# Designing a nanobody against an Actinoplanes helix-turn-helix protein

Target, a helix-turn-helix protein from Actinoplanes: MPDIEPPDATTIRLEVVRRAIAAEVRAEMARQNKSLRDLADVVGLSHQSLALRVRGDIAFRSDELVLLATALHVPVEQFVRLSAAADAAAVA

Starting nanobody, numbered sequentially along the chain: QVKLEESGGGSVQAGGSLRLSCAASGHTDGIFAMGWFRQVPGKEREGVARILTEDGRTWYADSVRDRFTISQDNAKNTVYLQMNSLKLEDTAIYYCTLDSLDTDSPDGSYKVWGQGTQVTVSS

Here is the predicted structure of the unmutated complex.
Amino acid sequence: MPDIEPPDATTIRLEVVRRAIAAEVRAEMARQNKSLRDLADVVGLSHQSLALRVRGDIAFRSDELVLLATALHVPVEQFVRLSAAADAAAVA
Amino acid sequence: QVKLEESGGGSVQAGGSLRLSCAASGHTDGIFAMGWFRQVPGKEREGVARILTEDGRTWYADSVRDRFTISQDNAKNTVYLQMNSLKLEDTAIYYCTLDSLDTDSPDGSYKVWGQGTQVTVSS
């Protein structure tokens, strides 16, 4: 399997940022005792589709983050605030 | 399928300490948070403490901040609640909970509840 190139630095940074955003969504879900069932309909996703995003396997779209922030009564920037710090740590 | 095994609890005089433990077993891959809620009969359940198992961040209810400490073991399957300087108002049933991303669940549910452990604080 030597034909598969390793991920480049940008791909790694995107994964780091994606996972940091997902972690902040999970933190708020846990803080408020909210489940995927409570939130999936609000953002127009199936439970499975929302789970992929909350796990960090797939990136949230910005509109999905806005809808989640509204449903959870938090400012949307809360979900991205630590992602810049995570990216900076990955490039240092 | 995830199971919770709770231990600890009991009776203690005000000012005393107790340590609760909660161990998760089974399909634990999707767990992202563990912690405790408590309930006084006739009132709604309230969150007490929570730990994000992946990165170790913690949250506490204002009523227990600086008195209770939540922590986890190296495997991140067991959490502990050290309860110091206990007060009469801490008397409640304490439920260990976990949050998991198990999309195969029929309910789509991500919170599992333990059976509950009575904590009684007396003067």
């Amino acid at each position: 399997m030597p034909d598969i190139e390793p991920p480049d630095a940008t791909t790694i940074r995107l994964e780091v940022v994606r996972r940091a955003i997902a972690a902040e969504v999970r933190a708020e879900m846990a803080r408020q005792n909210k489940s995927l069932r409570d939130l999936a309909d609000v953002v127009g996703l199936s439970h499975q589709s929302l789970a992929l995003r909350v796990r960090g396997d797939i990136a949230f779209r910005s509109d999905e983050l806005v809808l989640l922030a509204t449903a959870l009564h938090v400012p949307v920037e809360q979900f991205v605030r630590l992602s810049a710090a995570a990216d900076a740590a990955a490039v240092a | 399928q995830v199971k919770l095994e709770e231990s600890g609890g009991g009776s203690v005089q005000a000012g005393g300490s107790l340590r609760l433990s909660c161990a998760a077993s089974g399909h634990t891959d999707g767990i992202f948070a563990m912690g405790w809620f408590r309930q006084v009969p006739g009132k709604e359940r309230e969150g007490v403490a929570r730990i994000l198992t992946e990165d170790g961040r913690t949250w506490y209810a204002d009523s227990v901040r600086d008195r209770f400490t939540i922590s986890q073991d190296n495997a991140k399957n067991t959490v502990y609640l050290q309860m110091n300087s206990l007060k009469l108002e801490d008397t409640a049933i304490y439920y260990c909970t976990l949050d998991s991303l198990d999309t195969d669940s029929p309910d789509g549910s991500y919170k599992v509840w333990g059976q509950g452990t009575q904590v009684t604080v007396s003067s």

All structures and binding effects here are computed, not measured.

## E54→D + D107→E

The nanobody's E54, in CDR2, forms a salt bridge with target R26, while the backbone of D107, in CDR3, hydrogen-bonds to target R37. Is predicted binding worse or better with E54→D + D107→E?

Result: Neither; it is about the same, so the starting design remains the parent. D54 keeps the salt bridge, and E107's backbone bonds to target H47 instead. Binder T103 gains contacts with target Q48, L52 and R55, while binder L101 loses target L36. Both mutations preserve charge, and the gains and losses may cancel.

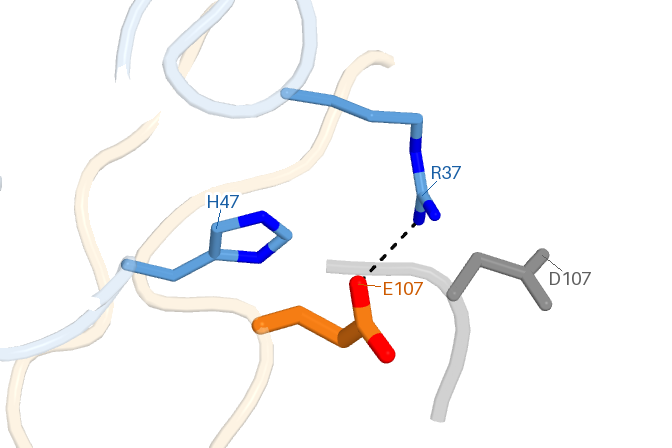
D107→E near target R37 and H47, with the old binder laid onto the new pose; the old side chain is gray, the new one orange and target residues blue. Here and below, any dashes link polar atoms that lie close in one sampled model; a bond that most other predictions lack is treated as absent in the text.

## D107→G

What is the computed verdict on D107→G, which removes the side chain from the CDR3 residue whose backbone bonds to target R37?

Result: Unfavourable, with weaker predicted binding and no reliable pose. Glycine can still make backbone hydrogen bonds, so the cost may come from a more flexible loop.

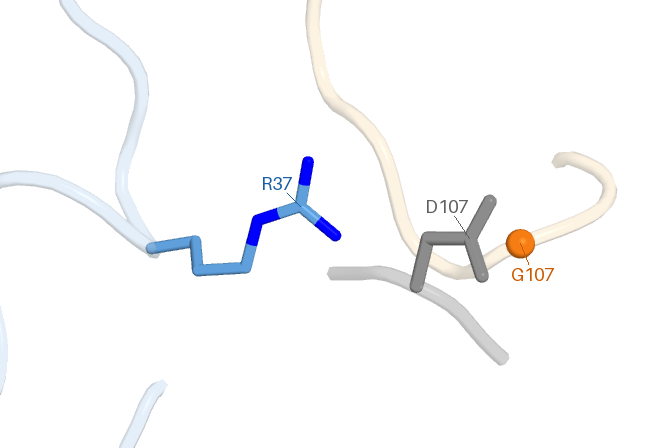
D107→G near target R37, laid onto the parent's pose.

## R57→Y + L101→V

In CDR2, R57 forms a salt bridge with target E24. In CDR3, L101 rests against target L36, V54 and R55. What is the expected binding outcome of R57→Y + L101→V?

Result: Probably much diminished binding, with no dependable pose. Tyrosine cannot supply a positive charge for E24, and valine has less reach than leucine, but this candidate cannot separate the two effects.

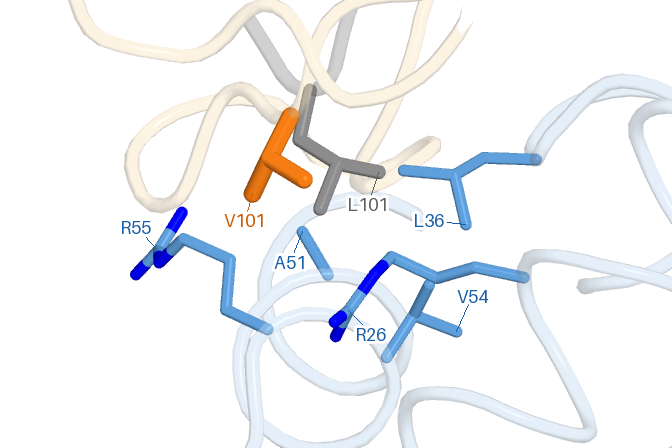
L101→V near target L36, V54 and R55, laid onto the parent's pose.

## R57→K + K111→Y

Binder R57 pairs with target E24, and K111 in CDR3 both touches and hydrogen-bonds to target N33. How does R57→K + K111→Y stack up against the parent on predicted binding?

Result: Far behind it, and the complex cannot be modelled with confidence. Lysine keeps the charge at 57 but lacks arginine's broad, multi-donor tip. The bulky tyrosine could equally be responsible.

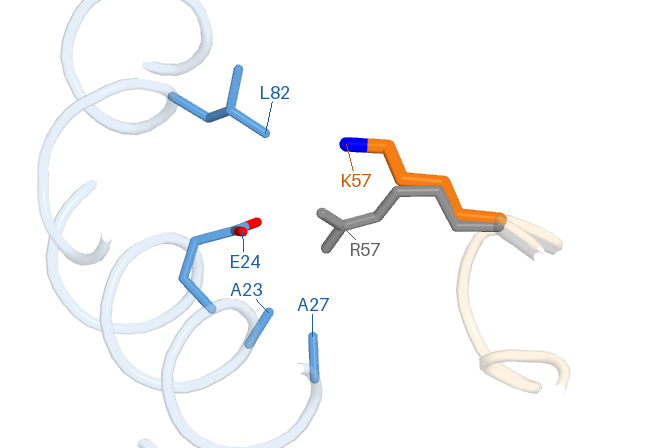
R57→K near target A23, E24 and A27, laid onto the parent's pose.

## R57→G + W59→F

Close to the R57 bridge with target E24, W59 in CDR2 lies against target R31. Is the modelled effect of R57→G + W59→F on affinity positive, negative or null?

Result: Strongly negative, and no clear pose emerges. Glycine abolishes the charge pair and phenylalanine offers a smaller ring, so CDR2 plausibly loses its hold on this target helix.

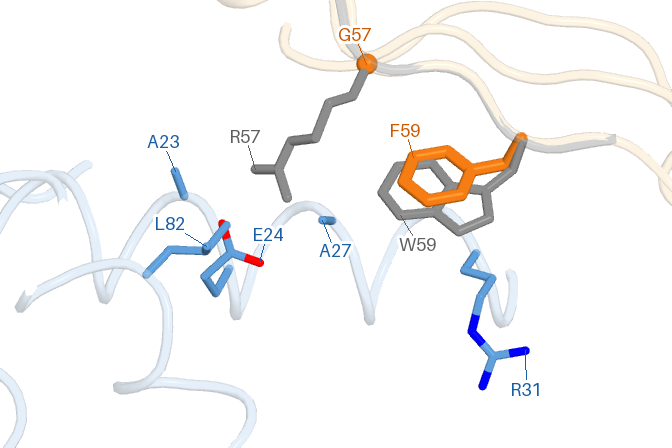
R57→G + W59→F near target E24, A27 and R31, laid onto the parent's pose.

## L101→Q

The nanobody's L101 sits against target L36, V54 and R55. Is predicted binding worse or better with L101→Q?

Result: Much worse, without a trustworthy pose. L36, V54 and the aliphatic stem of R55 make a largely nonpolar surface, where glutamine's amide would probably give up water without finding good hydrogen-bond partners.

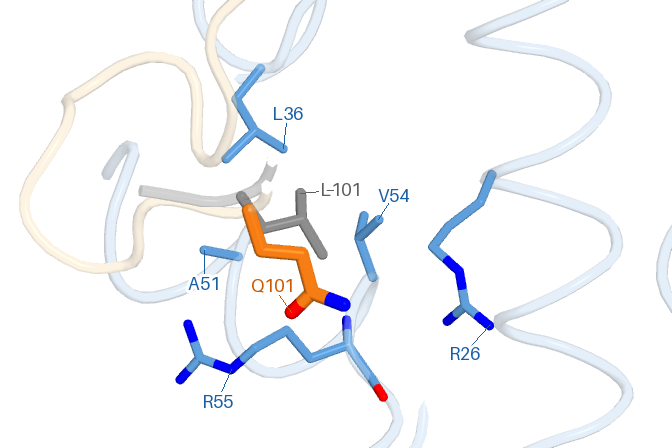
L101→Q near target L36, V54 and R55, laid onto the parent's pose.

## T103→K + D107→K

Within CDR3, T103 only grazes target R55, and D107 makes its backbone bond to target R37. What does the calculation make of T103→K + D107→K?

Result: Very unfavourable, with much weaker predicted binding and an uncertain pose. Two new positive charges arrive near two target arginines, and an acid is lost. Repulsion is a reasonable explanation, though neither lysine is tested alone.

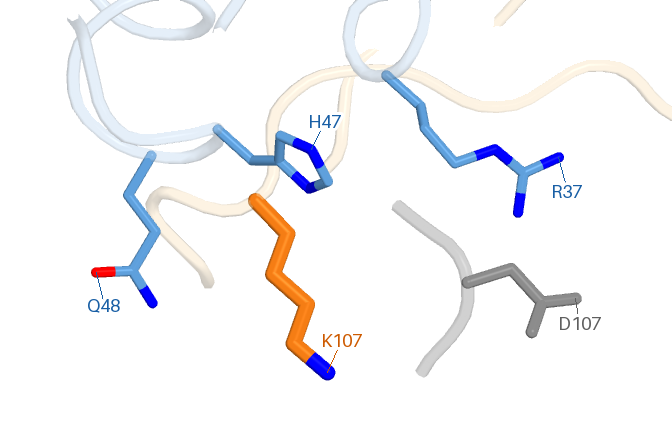
D107→K near target R37, H47 and Q48, laid onto the parent's pose.

## F32→L + D107→F

F32 in CDR1 leans on target R26, while binder D107 bonds through its backbone to target R37. What is the expected binding outcome of F32→L + D107→F?

Result: Probably little changed, and the parent stays. The nanobody docks differently, however: L32 now meets target Q48, A51 and R55, and F107 brushes target R26, V54 and R55. This tie therefore says little about whether either mutation suits the original pose.

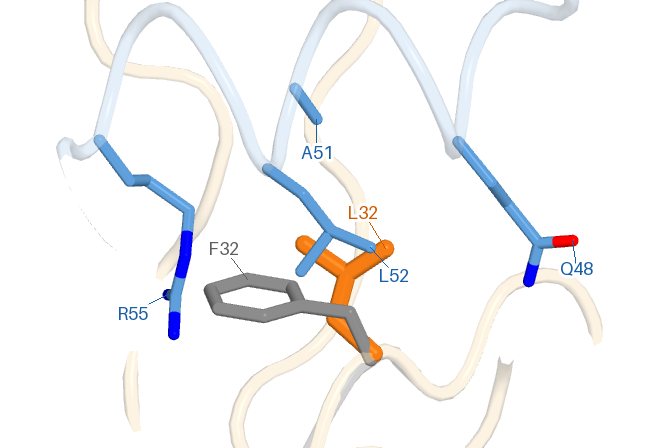
F32→L near target Q48, A51, L52 and R55, with the old binder laid onto the new pose.

## A33→F

The small CDR1 residue A33 makes only faint contact with target A30. How does A33→F compare with the parent on predicted binding?

Result: Far behind it, with no credible pose. A light contact need not mean spare room. The ring probably crowds the target helix or disturbs neighbouring binder side chains.

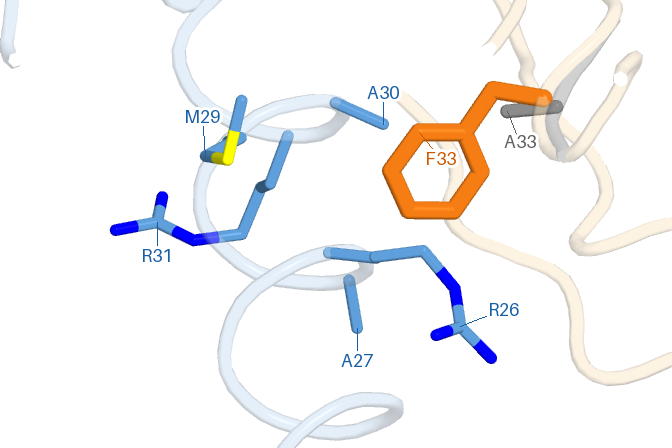
A33→F near target A27, M29 and A30, laid onto the parent's pose.

## L52→V + R57→N

In CDR2, L52 covers target A27 and R57 pairs with target E24. Is the computed effect of L52→V + R57→N on affinity positive, negative or null?

Result: Strongly negative, leaving the pose unresolved. Valine may fall short of the small alanine, and asparagine cannot form a salt bridge. Every candidate replacing R57 fares badly, which implicates that residue, although each carries a second mutation.

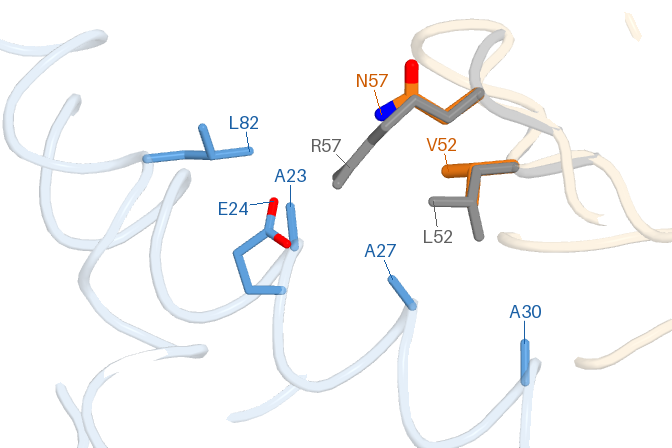
L52→V + R57→N near target E24, A27 and A30, laid onto the parent's pose.

## K111→N

K111 in CDR3 lies against target N33 and hydrogen-bonds to it. Is predicted binding worse or better with K111→N?

Result: Better, and this candidate becomes the parent. N111 itself only skims target S35, but R50 in CDR2 now hydrogen-bonds to target N33, and Y110 in CDR3 gains contact with target H47. The benefit appears indirect: a shorter, neutral side chain may let its neighbours settle more closely against the target.

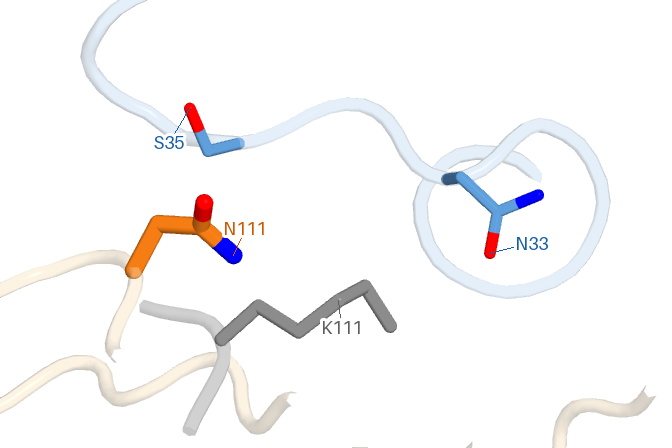
K111→N near target N33 and S35.

## F32→L + L52→S

In the new parent, F32 contacts target R26 and M29, and the binder's L52 still covers target A27. What is the modelled verdict on F32→L + L52→S?

Result: Very unfavourable, with much weaker predicted binding and no reliable pose. Both mutations remove nonpolar surface facing the same target helix, so either could loosen the fit.

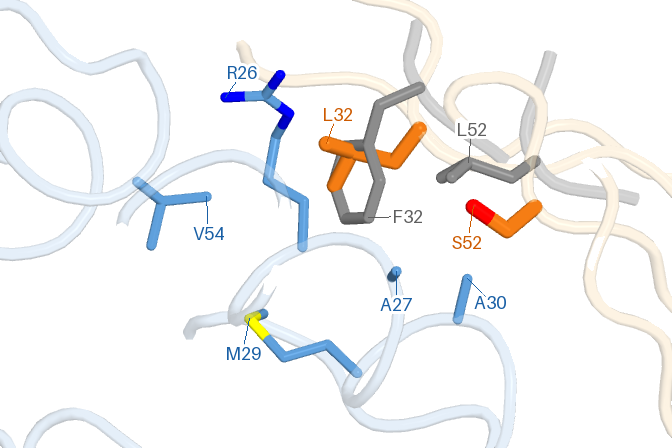
F32→L + L52→S near target R26, A27 and M29.

## D99→F

D99 in CDR3 has only marginal contact with target K34. What is the expected binding outcome of D99→F?

Result: Probably diminished binding. F99 reaches target A30 and N33, and binder N111 gains a hydrogen bond to N33. In exchange, binder R50 loses its bond to N33, W59 loses target A27, and Y110 loses target H47. The rigid ring seems to make room for itself at the expense of existing contacts.

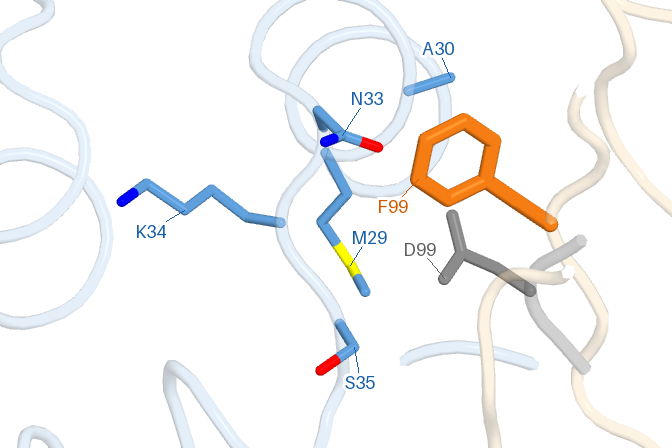
D99→F near target A30, N33 and K34.

## F32→L

The ring of binder F32 lies against target R26 and M29. How does F32→L alone measure up to the parent on predicted binding?

Result: Far behind it, with no convincing pose. This mutation is enough for a large loss even without L52→S. Leucine is hydrophobic too, but probably cannot match the broad, flat face that phenylalanine presents to arginine and methionine.

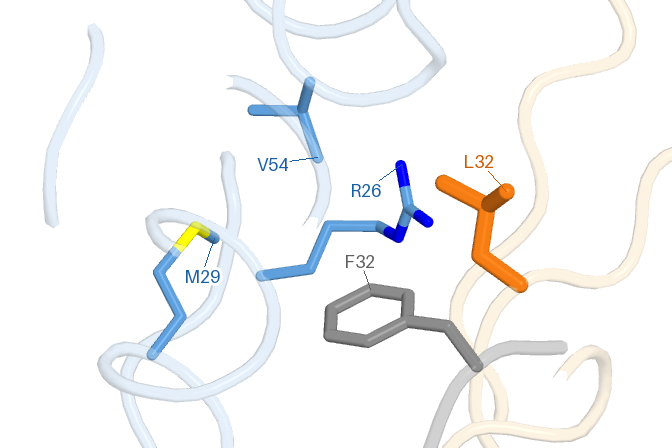
F32→L near target R26, M29 and V54.

## F32→E

Is the predicted effect on affinity positive, negative or null when F32→E puts an acid in place of the ring touching target R26 and M29?

Result: Strongly negative, and the pose is undetermined. Glutamate could in principle pair with R26, but binder E54 already does so. The mutation probably sacrifices packing and places a charge beside nonpolar M29.

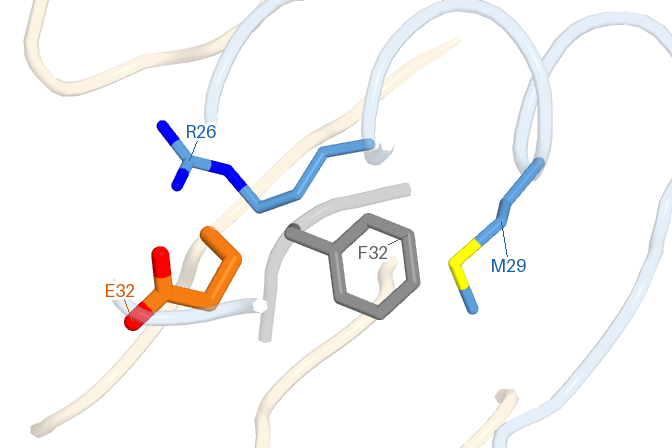
F32→E near target R26 and M29.

## D99→L + L101→V

Binder D99 just reaches target K34. Binder L101 contacts target L36, V54 and R55, with a backbone hydrogen bond to R55. Is predicted binding worse or better with D99→L + L101→V?

Result: Much better, and both mutations pass into the new parent. L99 nestles against the target loop of N33, K34 and S35. V101 gives up L36 but keeps V54, R55 and the backbone bond. Binder R50 trades its hydrogen bond with N33 for one to the backbone of target R31.

Leucine may fit the loop where phenylalanine is too bulky, while valine keeps position 101 nonpolar, though neither can be credited separately. Valine's presence here also suggests that R57→Y drives the earlier loss with R57→Y + L101→V, although the surrounding residues differ.

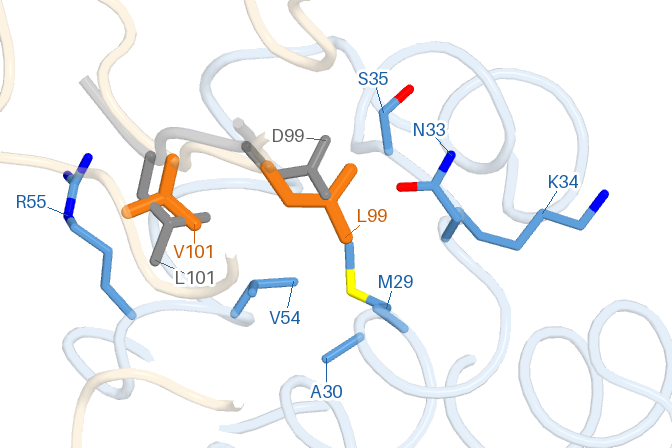
D99→L + L101→V near target N33, K34, S35, V54 and R55.

## F32→P

Binder F32 still rests on target R26 and M29. What is the computed verdict on F32→P?

Result: Very unfavourable, with much weaker predicted binding and no dependable pose. Like leucine and glutamate, proline removes the aromatic face, and its constrained backbone may also distort CDR1.

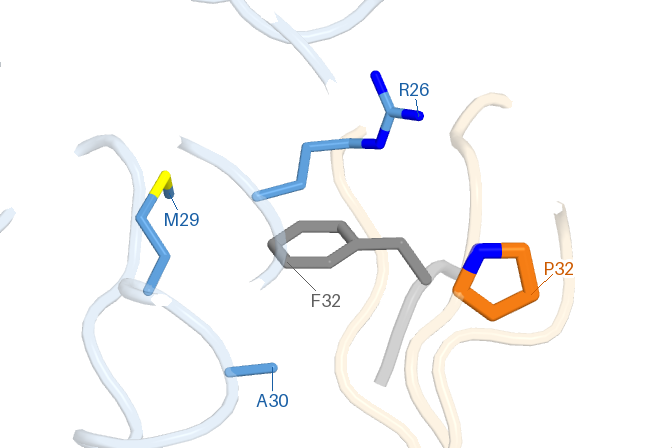
F32→P near target R26, M29 and A30.

## What does this target want from a binder?

The best design carries D99→L + L101→V + K111→N. It has a confidently modelled interface and is predicted to bind far better than the starting nanobody.

Final sequence: QVKLEESGGGSVQAGGSLRLSCAASGHTDGIFAMGWFRQVPGKEREGVARILTEDGRTWYADSVRDRFTISQDNAKNTVYLQMNSLKLEDTAIYYCTLLSVDTDSPDGSYNVWGQGTQVTVSS

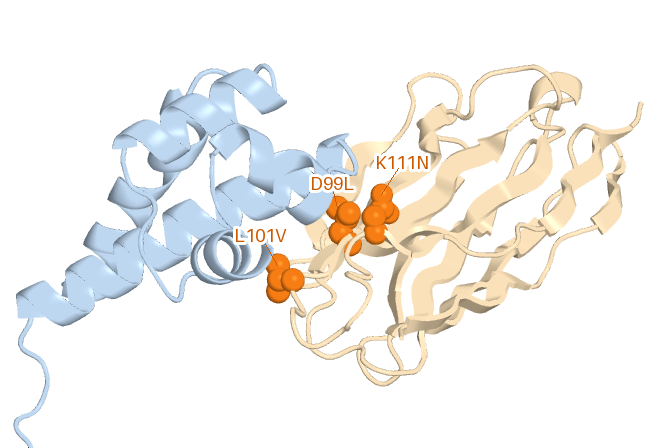
The final complex, with the target pale blue, the binder pale orange and the side chains that differ from the start as orange spheres.

Along the target helix spanning E24 to R31, the predictions favour complementary charges alongside close packing. Binder R57 pairs with E24, and an acid at 54 pairs with R26. An aromatic F32 covers R26 and M29, a small A33 fits against A30, and binder L52 and W59 cover A27, with W59 extending to A30 and R31. Binder R50 hydrogen-bonds to the backbone of A30 and R31. Support for R57, L52 and W59 comes from contacts and paired mutations only.

In CDR3, the predictions favour medium-sized aliphatic side chains together: leucine at 99 against the target's N33–S35 loop, and valine at 101 against target V54 and R55. A short, neutral asparagine is preferred to lysine at 111. Binder Y110 covers target L36, R37 and H47, and framework F37 touches target N33.

The predictions argue against losing the ring at 32 in this pose, placing phenylalanine at 33 or 99, putting polar glutamine at 101 or glycine at 107, and adding lysines at both 103 and 107 near the target's arginines.